The target is a CBS domain-containing protein.

Target sequence: MADFVREVMTPGVVAVRPDASLVEAAQLMRSQDIGDVVVADGQQVVGVLTDRDITVRAVADGDDPAVVSAESVCTRDPVLLAPDDPVGAAVALMRTHAVRRLPVVEDGLPVGMVSLGDLAEAQDPDSALAQISRAEPADRDAR

Starting nanobody, numbered sequentially along the chain: EVQLVESGGGLVQAGGSLRLSCVASGITIKNSSMAWYRQPPGNERDWVATIRPTLTIYADSVKGRFTVSRDNAKNTLYLQMNSLEPEDTATYYCWDSKERIWGQGTLVTVSS

The predicted pose of the binder on its target:
Amino acid sequence: MADFVREVMTPGVVAVRPDASLVEAAQLMRSQDIGDVVVADGQQVVGVLTDRDITVRAVADGDDPAVVSAESVCTRDPVLLAPDDPVGAAVALMRTHAVRRLPVVEDGLPVGMVSLGDLAEAQDPDSALAQISRAEPADRDAR
Amino acid sequence: EVQLVESGGGLVQAGGSLRLSCVASGITIKNSSMAWYRQPPGNERDWVATIRPTLTIYADSVKGRFTVSRDNAKNTLYLQMNSLEPEDTATYYCWDSKERIWGQGTLVTVSS
């Protein structure tokens, strides 16, 4: 049974600079087969940008994704995990902040990402939540 | 040598209160992420609460009843446990994320 975030997280993170275009971010999401990227300025996480954010916050407004920047659309100041945070704390933070994914940061640098489905699978792969998460494209879930 | 030493456990009646201490030596706990865990008899260790410099997080089972705090001058982490229930009976451990170390634990027994 996993005790710590580092044991359940997806190691490595895909990040864009704050001034990257939404097209650049979306291309990276496609090539890496992921539904979100971290927006980071050096060693500082600025926000999280999801494919849903691009659709709902930019495309729906008729914005030009080739020009609009990642930082202007992202969710700023996200709640962050550390690799040695307990798995239970990750679950509690997701519930309290109504989010299904949290970036993992070590010494200011993004090092991974944790989803609620990944936590459920790691804790009890036979649970109803883990079975439901395996049926969803949970790695792309930005809702 | 880096050590965490828990104390303050004992026998207490249901509905009572107890305050646990975790004294750190060989490290400074200021600005560390630290946590309390508990291991009920015959069960796996469960997370209780985490304290980070700007955030405190509790397991649902203890929220509203337990409070974690630290005293930087005494290099000590505390767990104030109120409205104790028999289900809170466990060995309580503190943990430090910077050094990735556990204390030896202190036993809390809550009688009905």

Every structure and binding effect described here is computed, and none has been measured.

What does K30I, in the nanobody's CDR1, do? It leaves the prediction essentially unchanged. Neither lysine nor isoleucine makes steady contact with the target, which may be why trading a charge for a hydrophobic group matters so little. Elsewhere, the binder's W95 loses contact with the target's D84. The starting design remains the template, the best design so far and the base for each new variant.

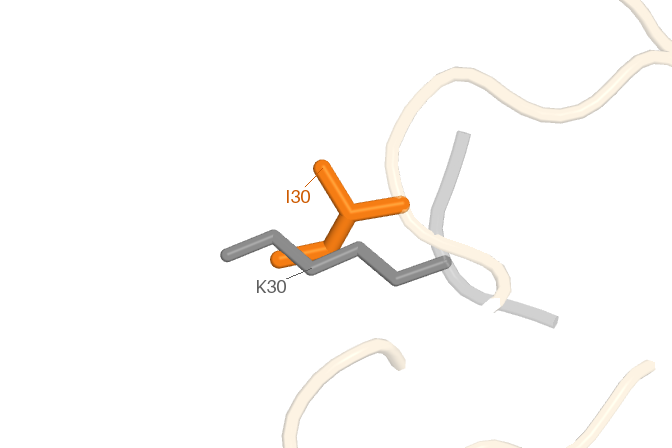
K30I, with the old side chain in gray and the new one in orange; target residues, blue in these close-ups, are too distant to appear. Throughout, dashed lines are the polar contacts of just the one model drawn; the description keeps to bonds found in a majority of the models.

How about reversing a charge in CDR3 with R100D? The calculation calls it about even, and the template stays. The arginine forms a salt bridge with the target's D84 but also sits near the target's R6, another positive charge. Aspartate makes no steady contact, so an attraction and a repulsion vanish together and may cancel. The binder's S97 also settles against D84, while its Y37 leaves the target's P86.

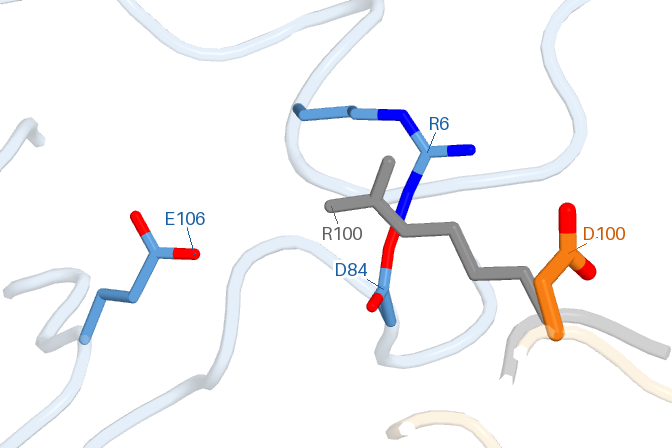
R100D with target residues R6, D84 and E106.

What happens with T54N in CDR2? This variant comes out ahead in the prediction and becomes the template. Neither threonine nor asparagine has a steady partner on the target. The contact changes are over in CDR3, where S97 now rests against the target's D84 and R100 lies less closely against it, while keeping the salt bridge. Asparagine might suit the loop's shape better, but the contacts offer no direct explanation.

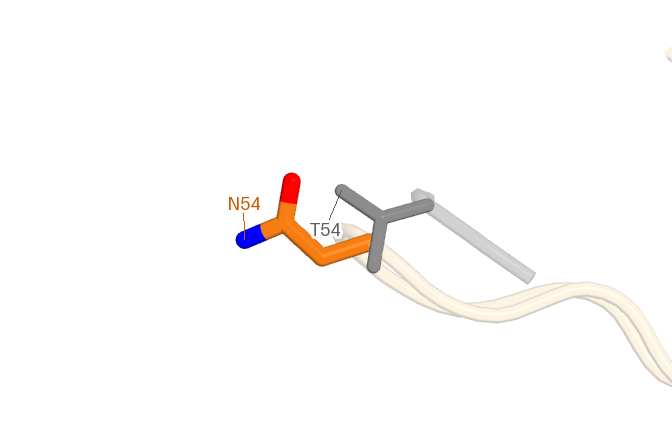
T54N, with no target residue near enough to draw.

Next door in CDR2, what is the effect of L55V? It is a large predicted loss, so leucine stays. L55 lies against L93 on a target helix, whereas valine, one carbon shorter, makes no steady contact. This hydrophobic patch seems to need a side chain long enough to reach it.

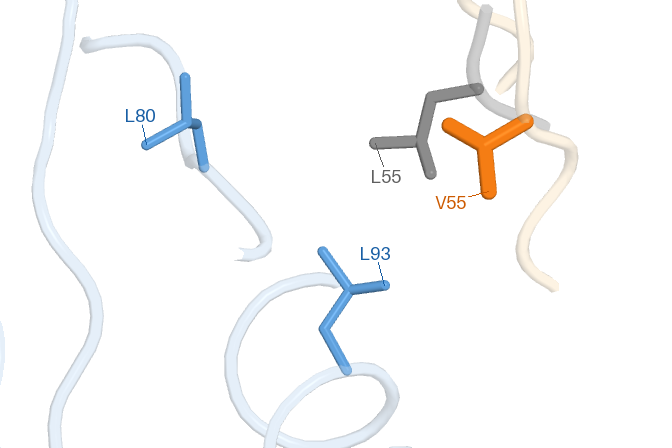
L55V with target residues L80 and L93.

How does the pair N54T and R100K, in CDR2 and CDR3, fare? It underperforms in silico and is dropped. Lysine behaves much like arginine, bridging to the target's D84 while sitting near the like charge of R6. The restored threonine has no steady target contact, and the binder's S97 comes away from D84. Undoing T54N could account for the loss, though the two edits are not separated here.

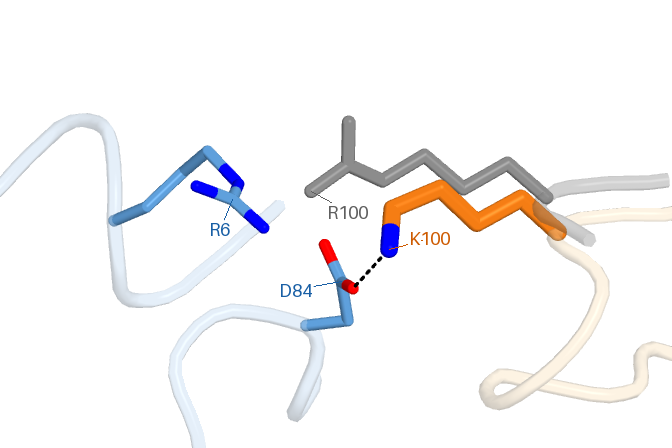
R100K with target residues R6 and D84.

What comes of combining I57L in CDR2 with S97D in CDR3? The variant falls far behind in the prediction and is set aside. In the template, I57 fits against the target's A89, A92 and L93, and S97 against D84. The variant cannot be placed reliably on the target, so its contacts are unknown. An aspartate beside D84 would invite repulsion, but this pair alone cannot assign the blame.

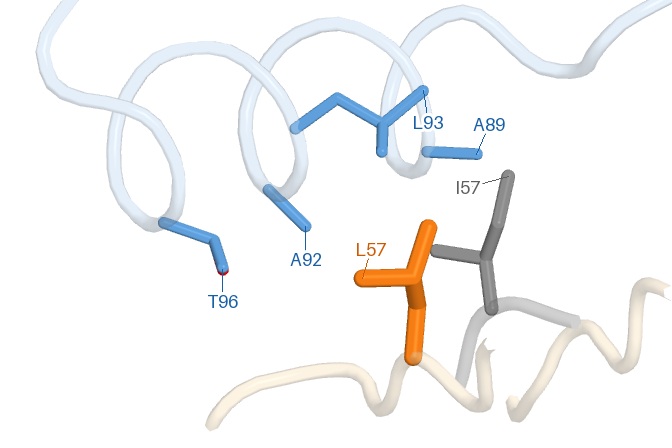
I57L with target residues A89, A92, L93 and T96.

And I57L by itself? The calculation disfavors it, and isoleucine is retained. Leucine still meets the target's A89 and L93 but loses A92. The two side chains are the same size and branch at different points, so shape probably matters against this helix. The loss is smaller than the pair's, which suggests that S97D adds harm of its own.

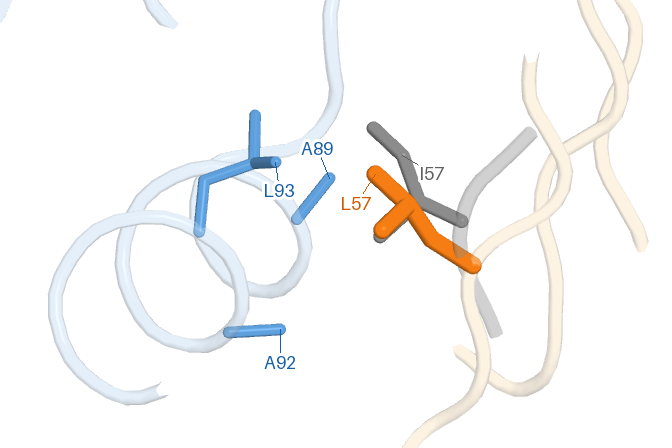
I57L with target residues A89, A92 and L93.

What does S33R bring to CDR1? The edit is expected to hurt and is not kept. Serine only grazes the target's D85, while arginine forms a salt bridge with it and leans on A82. That looks attractive locally, but the binder's L55 loses its contact with the target's L93. The bulkier residue may shift the binder enough to cost more than the new bridge is worth.

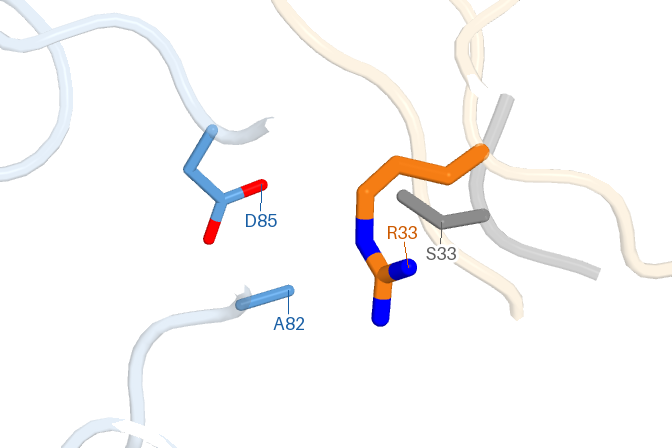
S33R with target residues A82 and D85.

How does E99P in CDR3 play out? It outperforms the template in silico and takes its place, carrying N54 along. Position 99 has no steady target contact before or after, though the neighboring R100 now lies against the target's R6. Proline may steady the loop, or shedding a negative charge may suit this acidic part of the target. The contacts do not settle which.

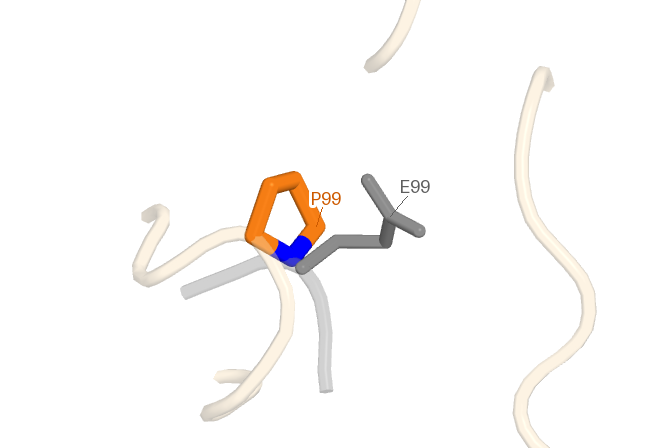
E99P, with no target residue close enough to show.

Staying in CDR3, what about S97R? The calculation strongly disfavors it, and serine stays. S97 sits against the target's D84, with E106 and D107 nearby, so a positive charge might seem a natural match. Yet the arginine variant has no dependable modelled placement. A plausible reading is that the site suits a small side chain, whatever charge is on offer.

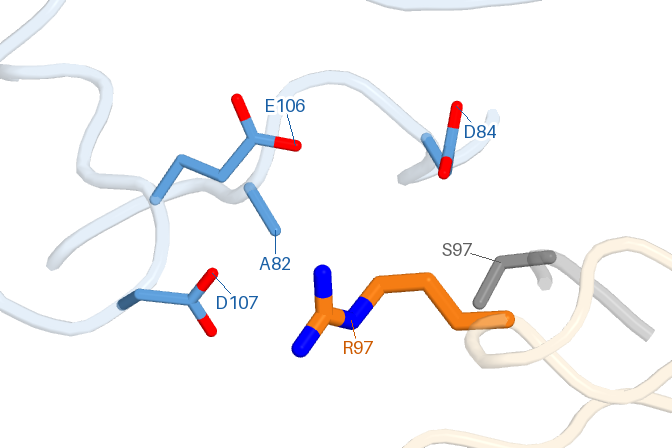
S97R with target residues A82, D84, E106 and D107.

What if S33R in CDR1 is paired with T50V in CDR2? The result is a predicted loss, and neither edit is kept. Valine rests on the target's P86, where threonine only brushes D85 and P86. Arginine reaches A82, this time without a salt bridge, and the binder's R52 loses its own contact with A82. The binder's I57 shifts from A92 to A89, and L55 again leaves L93. That last change accompanies both R33 variants, pointing to the arginine, although valine's share is not isolated.

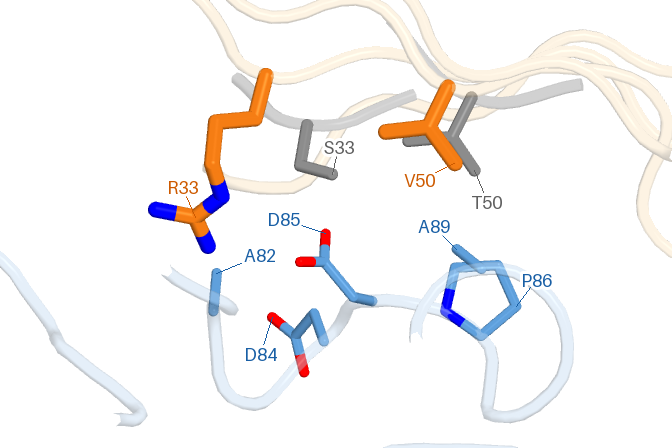
T50V and S33R with target residues A82, D84, D85, P86 and A89.

How is K98F, in CDR3, received? It comes out behind in the prediction, so lysine remains. K98 forms a salt bridge with the target's D107, whereas phenylalanine finds no steady partner, and the binder's R100 loosens from the target's R6. An aromatic ring is probably a poor substitute for a positive charge at this acidic edge.

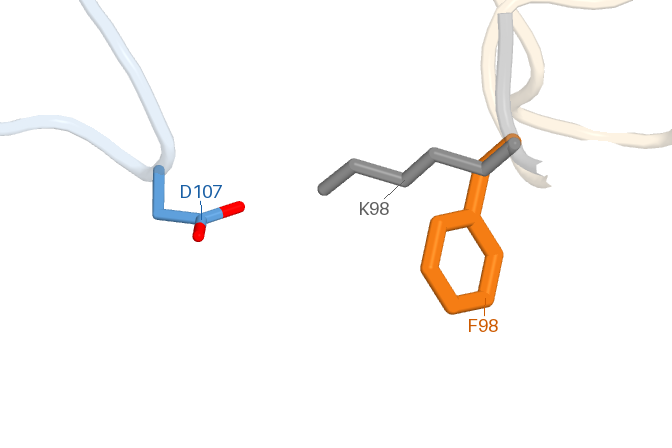
K98F with target residue D107.

What does R52P do in CDR2? It is expected to hurt badly and is discarded. R52 donates a hydrogen bond to the backbone of the target's L80, lies against A82 and forms a salt bridge with D85. Proline can supply neither polar interaction, and the variant cannot be positioned with confidence. Losing the arginine's contacts is a likely cause, though proline could also distort the loop.

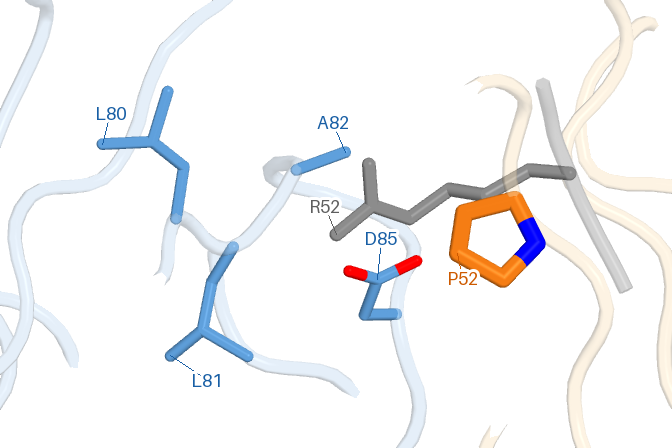
R52P with target residues L80, L81, A82 and D85.

Back in CDR3, how does S97G compare? Glycine underperforms in silico, and the template is unchanged. Where serine sits snugly against the target's D84, glycine makes only glancing contact. Removing the side chain may leave a gap and loosen the loop, so being small is apparently not enough.

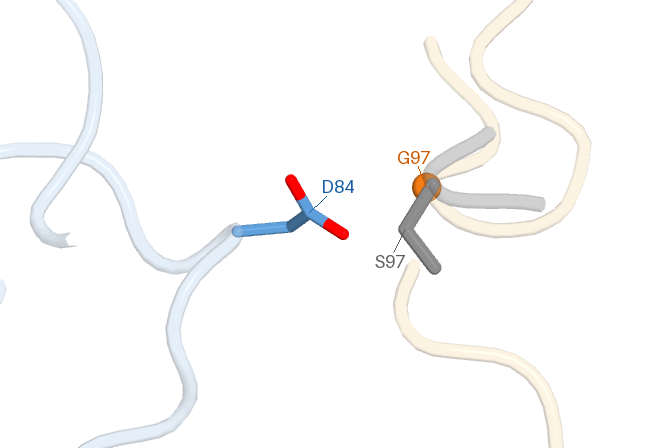
S97G with target residue D84.

What follows from the CDR2 charge reversal R52D? A large predicted loss rules it out. The variant has no trustworthy placement, so the explanation rests on the template. Aspartate lacks arginine's reach, cannot donate the side-chain hydrogen bond to the target's L80, and would bring a negative charge toward D85.

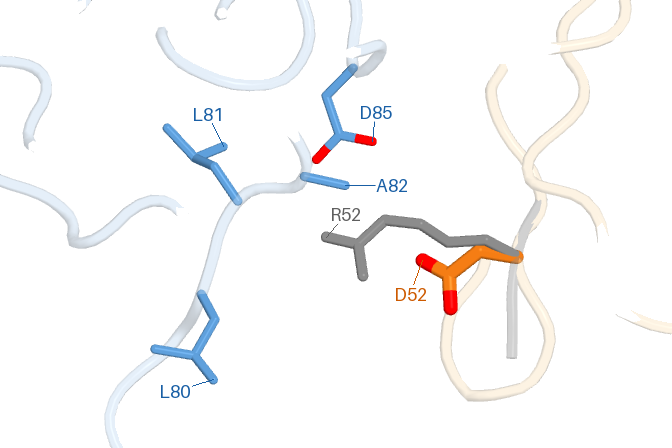
R52D, laid onto the earlier design's pose, with target residues L80, L81, A82 and D85.

And a neutral residue there, with R52S? This too lands far behind in the prediction and is dropped, again without a reliable pose. Serine brings neither proline's backbone constraint nor aspartate's charge. What the three substitutions share is the missing arginine, so its reach to the target's L80, A82 and D85 is the likeliest thing at stake.

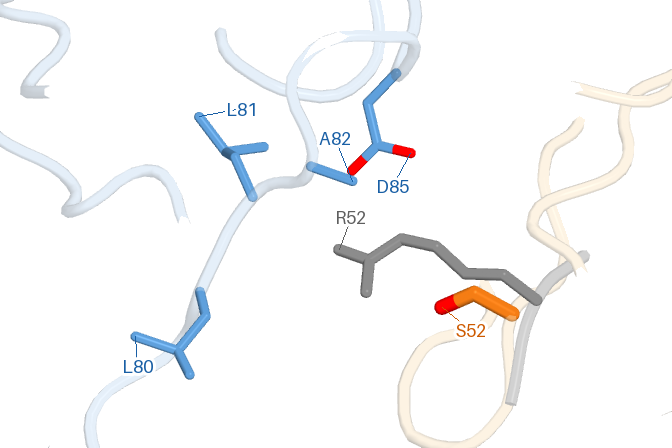
R52S with target residues L80, L81, A82 and D85.

What does the calculation make of S97V in CDR3? It disfavors the edit heavily, and serine is retained. Valine still touches the target's D84, but the binder's R52 loses A82, R100 loosens from R6, and I57 moves from A92 to A89. A branched hydrophobic group beside a carboxylate may nudge the whole binder. Together with the aspartate, arginine and glycine variants, this suggests a site suited to a small, uncharged, polar side chain.

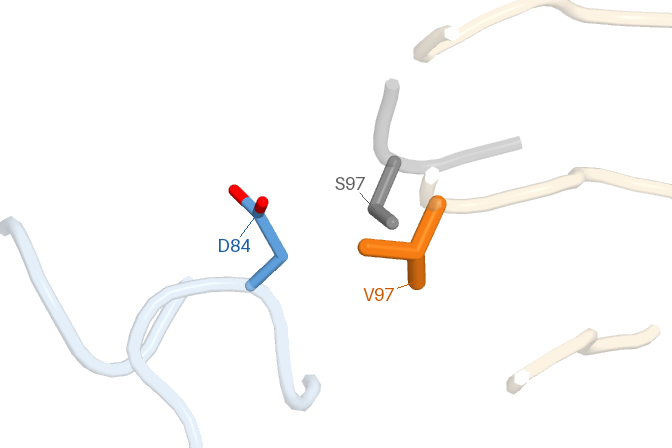
S97V with target residue D84.

How do L55I in CDR2 and R100E in CDR3 fare together? They deliver a predicted gain, and the variant becomes the template. Isoleucine keeps the contact with the target's L93 that valine could not hold. Glutamate gives up the salt bridge to D84 and only skims the target's F4 and R6, but it ends the like-charge pairing with R6. The binder's K98 gains a salt bridge to E106, and I57 trades A92 for A89. Neither edit appears alone, so the credit cannot be divided.

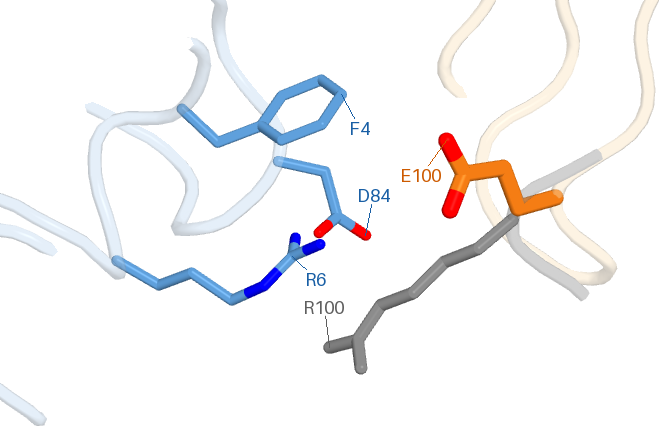
R100E with target residues F4, R6 and D84.

That variant is the best design overall, carrying T54N, L55I, E99P and R100E. It comes out far ahead of the starting nanobody in the prediction, with a modelled interface of moderate confidence.

Final sequence: EVQLVESGGGLVQAGGSLRLSCVASGITIKNSSMAWYRQPPGNERDWVATIRPNITIYADSVKGRFTVSRDNAKNTLYLQMNSLEPEDTATYYCWDSKPEIWGQGTLVTVSS

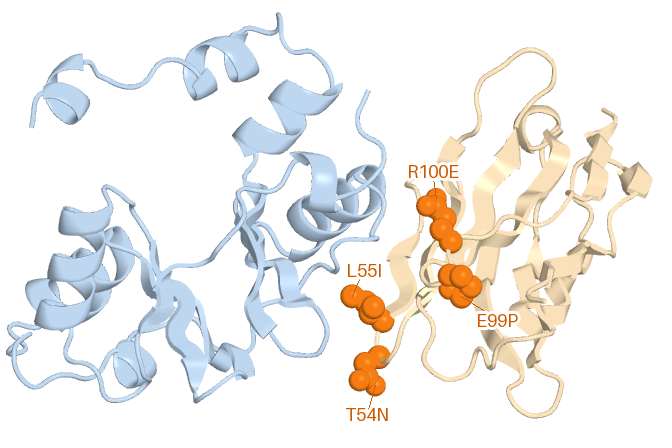
The final complex, with the target in pale blue, the binder in pale orange and the side chains that differ from the start as orange spheres.

What the predictions favor against this target is a hydrophobic patch bordered by well-placed polar residues. CDR2 needs arginine at 52 to reach the target's L80 backbone, A82 and D85. Position 55 needs a hydrophobic side chain long enough to meet L93, such as leucine or isoleucine, and position 57 prefers isoleucine against A89 and L93. In CDR3, the predictions favor serine at 97 beside D84 and lysine at 98 facing the acidic E106 and D107. Position 100 does not need a positive charge, and asparagine at 54 and proline at 99 are favored without steady target contacts.

Other binder residues complete the modelled interface, though no variant tests them. W47 covers the target's P86, G88 and A89, and W95 meets F4 and D84. D60 forms a salt bridge with the target's R95, and K63 a hydrogen bond with T96.

The predictions argue against replacing R52, shortening position 55, using leucine at 57 or removing the charge at 98 with phenylalanine. They also disfavor charge, branching or glycine at 97, and arginine at 33, where even a new salt bridge comes at the expense of the hydrophobic contact with the target's L93.